Researcher: How does a small protein grip a surface where arginines and lysine lie beside acidic side chains, with a few nonpolar ones in nearby loops? Any charge it brings may attract one neighbour and repel another. The target is a CD-NTase-associated protein 12/Pycsar effector TIR domain-containing protein from Hyphomicrobiales, possibly just one domain of it.

Target sequence: MDLLPSEGCALWCYCLTMQPIHLFYSWQSDRGSKVCRNFIRHALEAAVANLKDSHGLEIFIDSDTSGVPGTPHVSETILGKIRECDVFIGDVTFVGSTSNGKKMPNPNVMIEFGYARGVLTDRKILLLMNTAFGPAQELPFDLAHLRHPTQYSVQEDASDGVRRGQRAKLAETLTTSQC

Starting minibinder, 94 residues: MSAALEELAKKLPRLAVESYLEDNPDKSSDEISAIDWWELDDIFNDYVEKTFIRSGSASPSTIAFIYYLYEENRDERRAEMRALLEEEKRRRAQ

Structure prediction before any mutation:
Amino acid sequence: MDLLPSEGCALWCYCLTMQPIHLFYSWQSDRGSKVCRNFIRHALEAAVANLKDSHGLEIFIDSDTSGVPGTPHVSETILGKIRECDVFIGDVTFVGSTSNGKKMPNPNVMIEFGYARGVLTDRKILLLMNTAFGPAQELPFDLAHLRHPTQYSVQEDASDGVRRGQRAKLAETLTTSQC
Amino acid sequence: MSAALEELAKKLPRLAVESYLEDNPDKSSDEISAIDWWELDDIFNDYVEKTFIRSGSASPSTIAFIYYLYEENRDERRAEMRALLEEEKRRRAQ
Repeated sequence: MDLLPSEGCALWCYCLTMQPIHLFYSWQSDRGSKVCRNFIRHALEAAVANLKDSHGLEIFIDSDTSGVPGTPHVSETILGKIRECDVFIGDVTFVGSTSNGKKMPNPNVMIEFGYARGVLTDRKILLLMNTAFGPAQELPFDLAHLRHPTQYSVQEDASDGVRRGQRAKLAETLTTSQC
Repeated sequence: MSAALEELAKKLPRLAVESYLEDNPDKSSDEISAIDWWELDDIFNDYVEKTFIRSGSASPSTIAFIYYLYEENRDERRAEMRALLEEEKRRRAQ
């Protein structure tokens, strides 16, 4: 006879002492998803699985972001999620340049990141960057006390094998960074 | 309005697989078998990107809703795409 645990059952209370850790993932769709949006998301999912296996952490990724512009609830729903998250993760990969050559990340990601800087401690902010589109040294903002972006390099025309290998490497880096 | 987008979203997984297969006529049965579950998301997103985003043929809110509906039904959409690839895998195993 198998007893399913319930809230208030002493047996399951040990196992559920950890609160879910909430990651807010601010992504962009200006670059190919297989080298940015989905690449990073799949690396995060792998890291989450690794941390559950190794440390018993319950981690929830919220990727309902305004990285595709025009969502009607960006200002309040998204801002609320950022305020309440345990880690803000922002894709600061360059998506374009100004007429004088200054490289720019996605504007909606930059708005969400700017808000995150105002409401979260710096330790809760993790920036990710695909440097195939330009180096972190050219970012248009001062890092100040933020940790440097976690970097990977995957060209848009990279083979499936290269992408699989680089995704696994990013997942390992994310697993050993912070949670 | 939402019902029309839901009907479109139900068709997109099949169209994405068909587009993928059309673009990859030389992939063997073994190469199709090697496609991982998470790579099915890439097949779907590649189709959305070239069909709606790069062409400018859908509004940003429509694209966001398409992605939202995919994520809300991810296991079902992945299973649907896998089943279609399995059919093609058997055909190419000739």

Modeller: The structures I describe, and every gain, loss or tie, are computational estimates rather than measurements. The binder's third helix lies along the target's S33, K34, N38 and H42 and reaches its R164 and R167. The fourth helix meets the target's V68, R37, R41 and E45. Each binder mutant is compared with the baseline, the best design so far.

Researcher: Weaker or stronger: the binder with E39R, N45Q and D46V, all in the third helix?

Modeller: Weaker, by prediction, and with no reliable pose. In the baseline, binder E39 and D46 form salt bridges with the target's R164 and K34, while binder N45 hydrogen-bonds to target S33 and N38. Reversing one negative charge and removing another probably suits these basic partners poorly, but the mutations' effects cannot be separated.

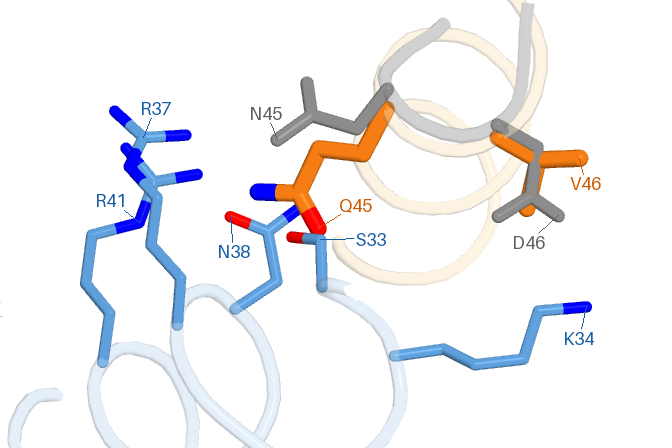
N45Q and D46V, laid onto the baseline pose near target S33, K34 and N38, with old side chains gray, new ones orange and target residues blue. Throughout, dashed lines are the polar contacts of just the one model drawn; the description keeps to bonds found in a majority of the models.

Researcher: Characterise the binding outcome of D46T, in the third helix, with A64V and R74T in the fourth.

Modeller: Impaired binding is predicted, and the placement is uncertain. Threonines cannot reproduce the salt bridges from binder D46 to target K34 or from binder R74 to target E45. Valine also adds bulk where binder A64 rests against target V68. Any of these might contribute.

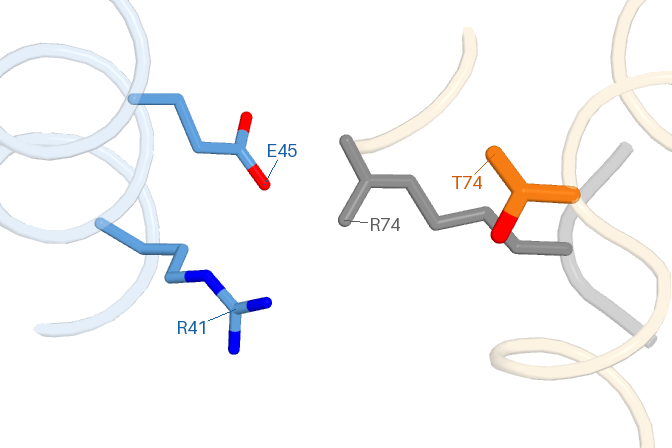
R74T, with target R41 and E45.

Researcher: Can the W38D mutant, changed in the third helix, out-bind the baseline?

Modeller: Yes, in the model it can. The tryptophan lies against the target's H42, R164 and R167. Aspartate keeps the H42 contact and forms a salt bridge with R167, as binder D36 now does too. That pairing seems to outweigh the lost aromatic surface and the like charges now close together: binder D38 near target E45, and binder E39 near target D160. W38D enters the baseline.

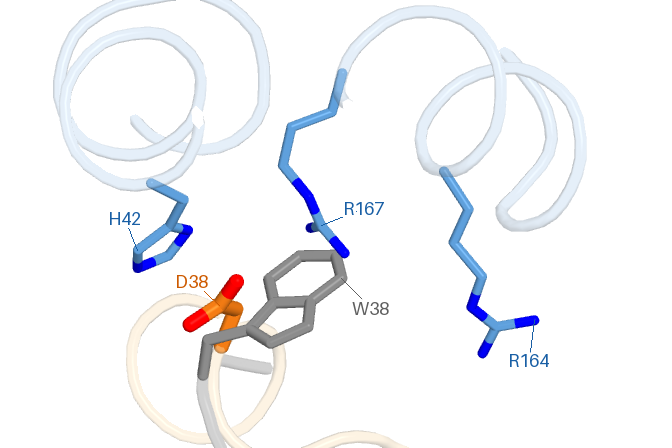
W38D, with target H42, R164 and R167.

Researcher: Is the binder weaker or stronger with D42N in the third helix and A64G in the fourth?

Modeller: Much weaker in prediction, with no dependable pose. Binder D42 sits against target K34 and hydrogen-bonds to target N38, whereas binder A64 only grazes target V68. Asparagine removes a charge beside the lysine, and glycine tends to destabilise helices, so either could be responsible.

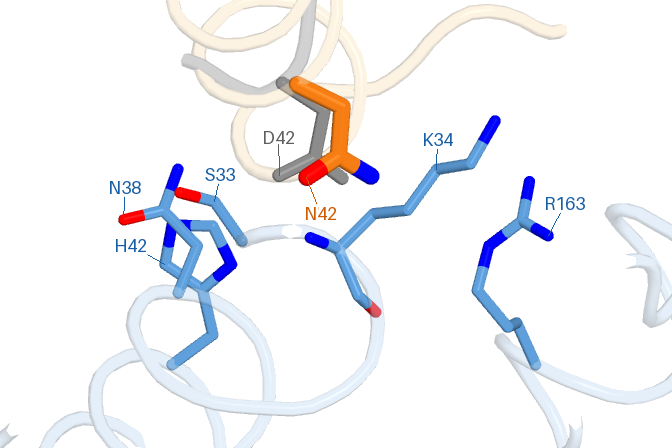
D42N, laid onto the baseline pose near target K34 and N38.

Researcher: How would you characterise the outcome of D38L?

Modeller: Severely impaired binding is expected, and the model cannot place the binder confidently. Leucine cannot replace the aspartate's salt bridge to target R167. I infer that a larger, greasy side chain is a poor match for the polar patch around target H42.

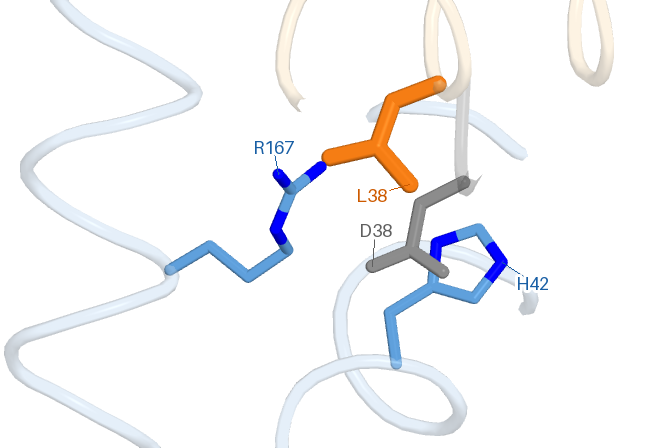
D38L, laid onto the baseline pose near target H42 and R167.

Researcher: Can a mutant with S28T, in a loop, and N45S out-bind the baseline?

Modeller: Yes, by a wide predicted margin. Binder position 28 has no lasting target contact before or after. At position 45, the asparagine's hydrogen bond to target S33 gives way to a serine bond to target N38, and the pose shifts. Binder F65 and Y68 reach target P69, and binder E71 pairs with target R37. Meanwhile binder D38, P60 and I63 lose their links to target R167, G70 and V68. The shorter serine may let the helices settle differently, though its effect is not isolated. Both mutations are carried forward.

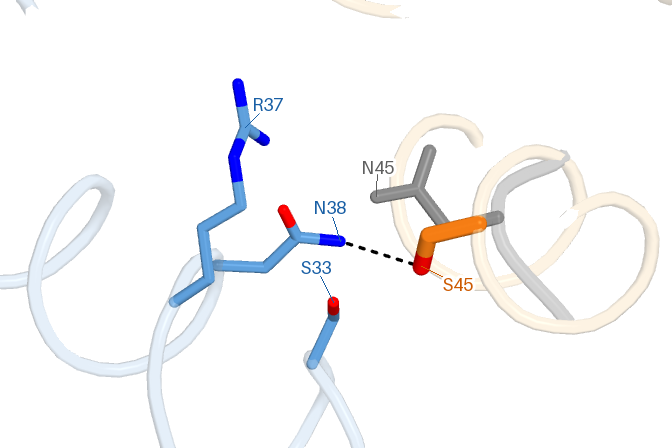
N45S, with target S33, R37 and N38.

Researcher: Weaker or stronger with M1T, at the binder's amino terminus?

Modeller: Neither, according to the prediction. Methionine only brushes target P69, and threonine makes no lasting contact. Binder Y68 leaves P69 while binder E39 settles against target R164. The terminus seems to matter little, and the baseline keeps M1.

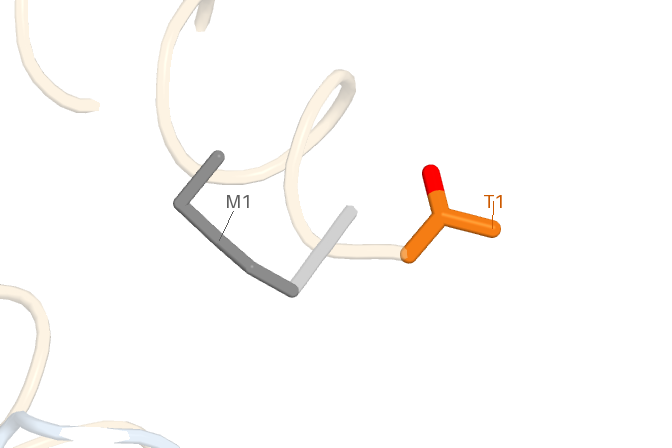
M1T, with the old binder laid onto the new pose and no target residue close enough to draw.

Researcher: What is the binding outcome of D41G in the third helix with Y68W in the fourth?

Modeller: Heavily impaired binding is predicted, without a trustworthy pose. Binder D41 hydrogen-bonds to target H42 and has a backbone hydrogen bond with target N38. Glycine removes the side chain and may loosen the helix, while tryptophan may crowd the spot where binder Y68 meets target P69. The blame cannot be divided.

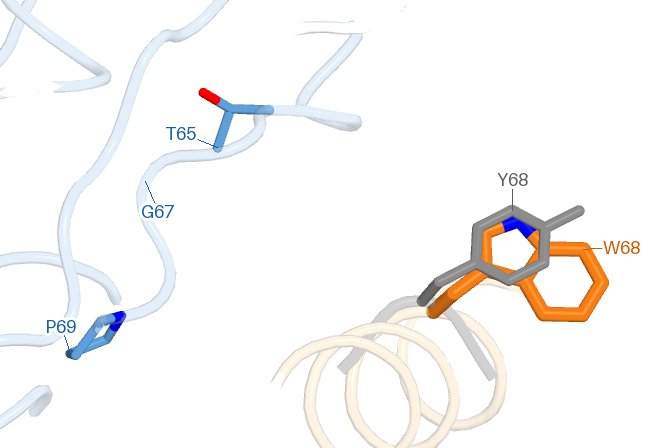
Y68W, with target T65, G67 and P69.

Researcher: Can R77L, in the fourth helix, out-bind the baseline?

Modeller: No, the prediction is a tie. Neither side chain holds a contact with the target. Binder D38 regains its salt bridge to target R167, while binder F65 and Y68 slip off target P69, changes that may offset each other. R77 stays.

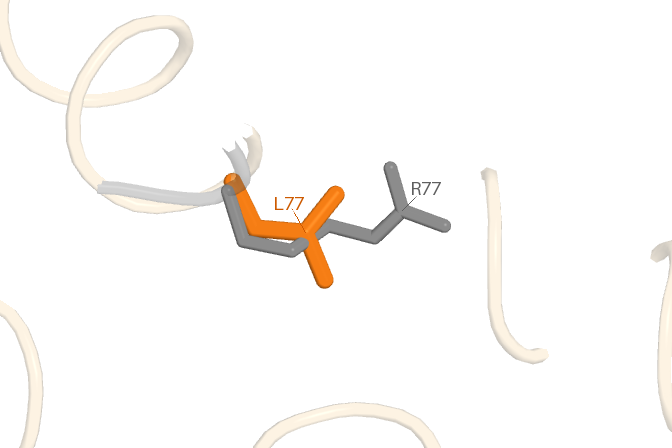
R77L, with no target residue close enough to draw.

Researcher: Weaker or stronger: D38P, D41S and I53L together in the third helix?

Modeller: Neither, as modelled. Proline rests against target H42 and R167 without putting an acid near target E45. Serine keeps the backbone bond with target N38 but gives up H42. Leucine reaches target P69, where isoleucine merely skims target S29. The pose shifts, trading the contacts of binder F65 and Y68 for those of P60 and I63. So acids at binder positions 38 and 41 are dispensable in this combination, but the baseline stands.

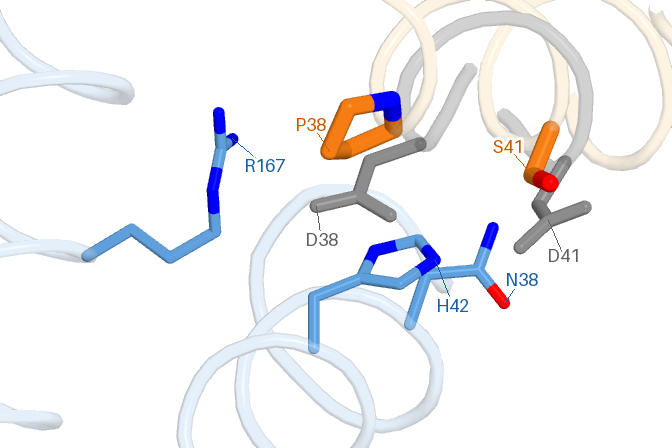
D38P and D41S, with target N38, H42 and R167.

Researcher: Characterise the binding outcome of S45L.

Modeller: Greatly impaired binding is predicted. Leucine cannot make the serine's hydrogen bond to target N38, and only grazes that residue and target S33 and R37. Binder D41 also loses its backbone bond with N38, binder E49 its bond to the S33 backbone, and binder E71 its salt bridge to R37. A bulky nonpolar group here apparently disrupts the surrounding polar network.

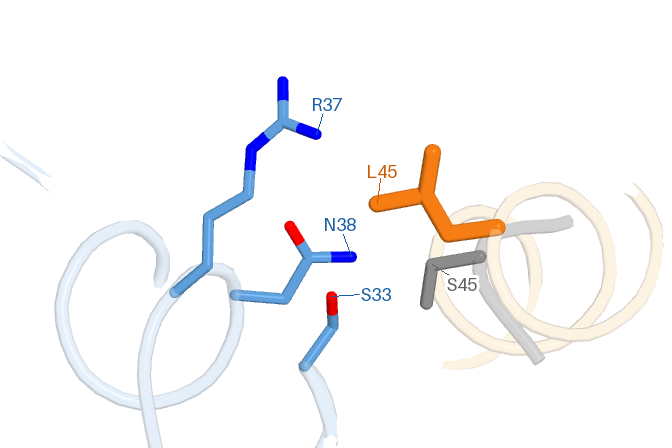
S45L, with target S33, R37 and N38.

Researcher: Can D38K, combined with E71K and R74Y in the fourth helix, out-bind the baseline?

Modeller: No, it is predicted to fall far short, with no credible pose. Binder E71 pairs with target R37 and R41, so lysine there would face its own charge, as would a lysine at binder position 38 near target R167. Tyrosine also forfeits binder R74's salt bridge to target E45. Mismatched charge is a plausible cause.

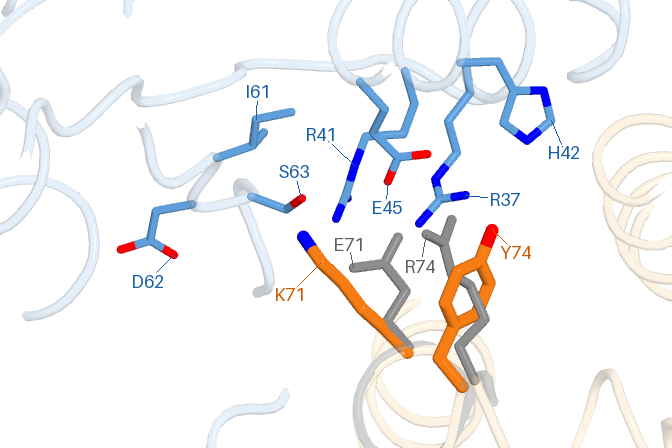
R74Y and E71K, laid onto the baseline pose near target R37, R41 and E45.

Researcher: Weaker or stronger with A34E, I53F and F65L, in the second, third and fourth helices respectively?

Modeller: Stronger, the model predicts. Binder A34 hardly reaches target R164, whereas E34 makes a backbone hydrogen bond with it. Binder F53 lies against target S29 and P69, while L65 gives up the P69 contact that F65 had. An aromatic ring thus still covers the proline, from a different helix. No single mutation can take the credit, and all three join the baseline, in which binder D38 again pairs with target R167.

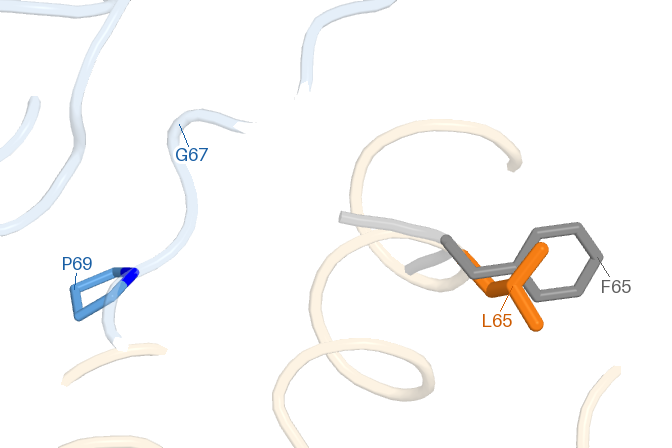
F65L, with target G67 and P69.

Researcher: How does binding fare with D38H and E39Q, plus S61E in the fourth helix?

Modeller: It is predicted to be impaired. Histidine touches target H42 and replaces the salt bridge to target R167 with a hydrogen bond. Glutamine abandons binder E39's salt bridge to target R164, and binder E61 just brushes target H73. Binder K27, E34 and D36 lose their links to target D160, R164 and R167. A new salt bridge from binder R78 to target E45 apparently does not compensate.

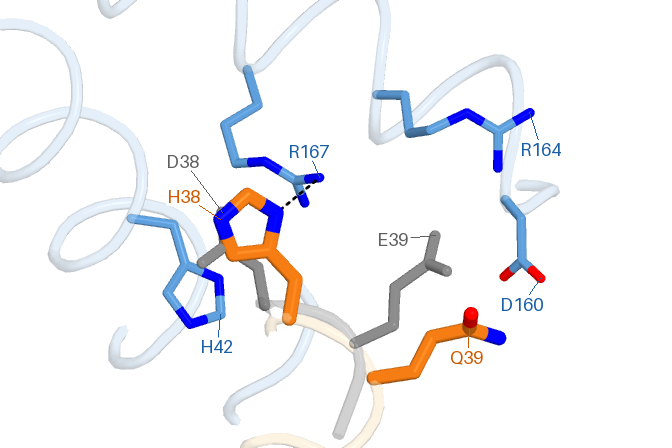
D38H and E39Q, with target H42, D160, R164 and R167.

Researcher: Can K27R, in a loop, with E71K and R74M out-bind the baseline?

Modeller: No, it falls far short in prediction. Binder R27 preserves the salt bridge to target D160. Binder K71 finds a hydrogen bond to target S63, but loses the pairing with target R37 and R41 and puts positive charge beside R41. Binder M74 leaves target E45. The fourth helix's lost charge pairs are the likeliest explanation.

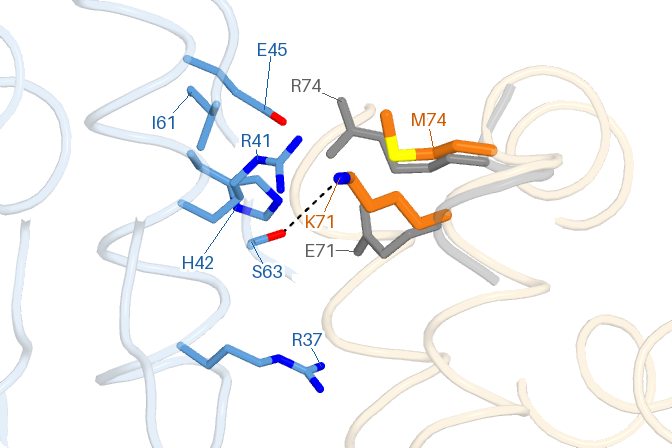
E71K and R74M, with target R37, R41, E45 and S63.

Researcher: Weaker or stronger with D38H alone?

Modeller: Much weaker, as computed. Histidine again contacts target H42 and hydrogen-bonds to target R167, and again binder K27, E34 and D36 lose their partners. This mutation therefore suffices to undo that edge of the interface, perhaps because the ring needs more room than aspartate and lacks its charge. The contacts do not clearly explain why the penalty is milder alongside E39Q and S61E.

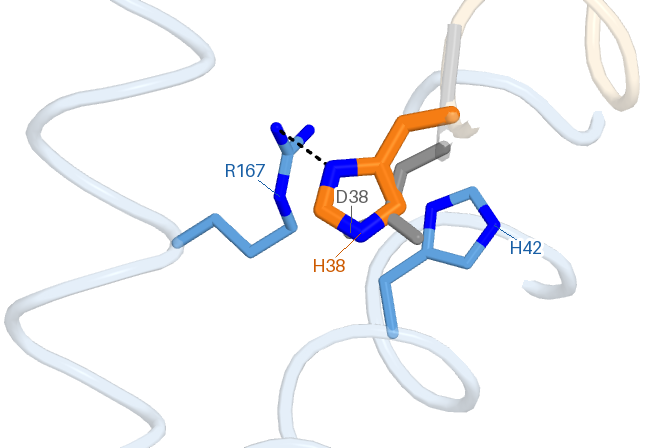
D38H, with target H42 and R167.

Researcher: Characterise the outcome when D38H comes with I32A in the second helix and L40R in the third.

Modeller: Sharply impaired binding is predicted. Binder positions 32 and 40 have no lasting target contact in either form. Histidine behaves as before, and the same neighbouring links vanish. Binder W37 gains contact with target H42 and E45, and binder Y68 with target D64, without any evident rescue.

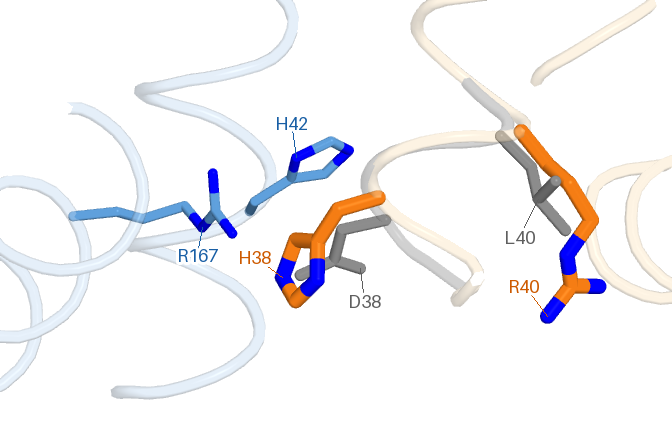
D38H and L40R, with target H42 and R167.

Researcher: Can D23E, in the first helix, with E39Q and D46E out-bind the baseline?

Modeller: No, it is expected to fall short. Binder position 23 stays clear of the target, and binder E46 retains the salt bridge to target K34. Binder Q39 hydrogen-bonds to target D160 and R164, in place of glutamate's salt bridge to R164. Binder D36 switches from target R167 to R164, and binder K27 and E34 lose their links. That rearrangement may be the cost, though no mutation is isolated.

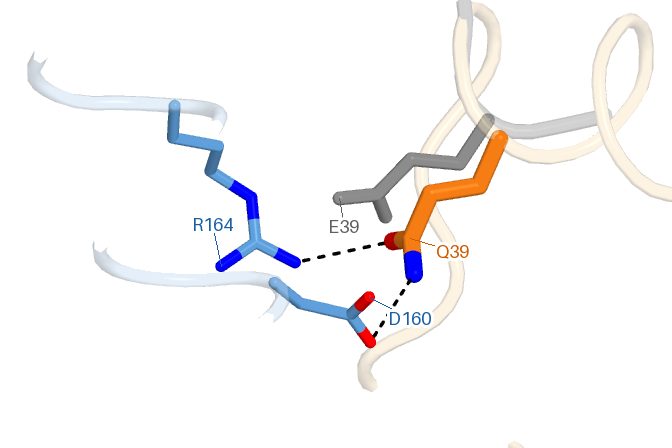
E39Q, with target D160 and R164.

Researcher: Which design is best overall?

Modeller: The one carrying S28T, A34E, W38D, N45S, I53F and F65L. Its modelled interface is confident and its predicted binding is far better than the starting design's.

Final sequence: MSAALEELAKKLPRLAVESYLEDNPDKTSDEISEIDWDELDDIFSDYVEKTFFRSGSASPSTIALIYYLYEENRDERRAEMRALLEEEKRRRAQ

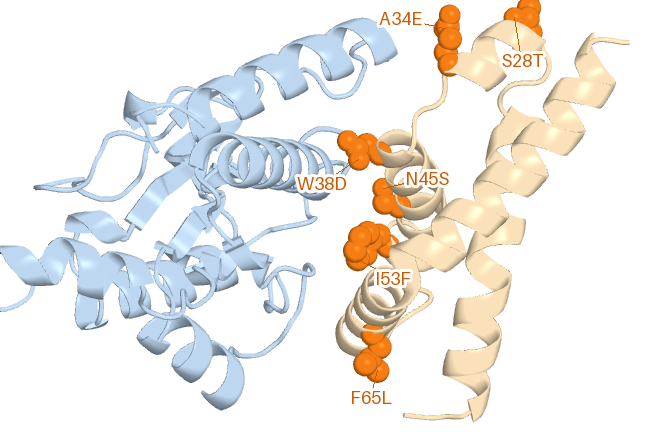
The whole final complex, with the target pale blue, the binder pale orange and side chains that differ from the start as orange spheres.

Researcher: What does this target want from a binder?

Modeller: The predictions favor acids facing its basic residues: binder D36 and D38 at target R167, E39 at R164, D42 and D46 at K34, and E71 at R37 and R41. Binder K27 and R74 supply positive partners for target D160 and E45. They also favor a small hydrogen-bonding side chain at binder position 45, within a network where binder D41 and E49 engage target N38, H42 and S33. Binder F53, P60, I63 and Y67 provide nonpolar cover for the target loop from V68 to G70.

The clearest things to avoid, judging by single mutations, are leucine at binder position 45 and tryptophan, leucine or histidine at 38, where compact aspartate does well and proline is tolerated in one combination. Less certainly, because those mutations come in groups, the predictions disfavor positive charge at binder positions 38, 39 and 71, glycine in the contacting helices, and loss of the charges at 39, 42, 46 and 74.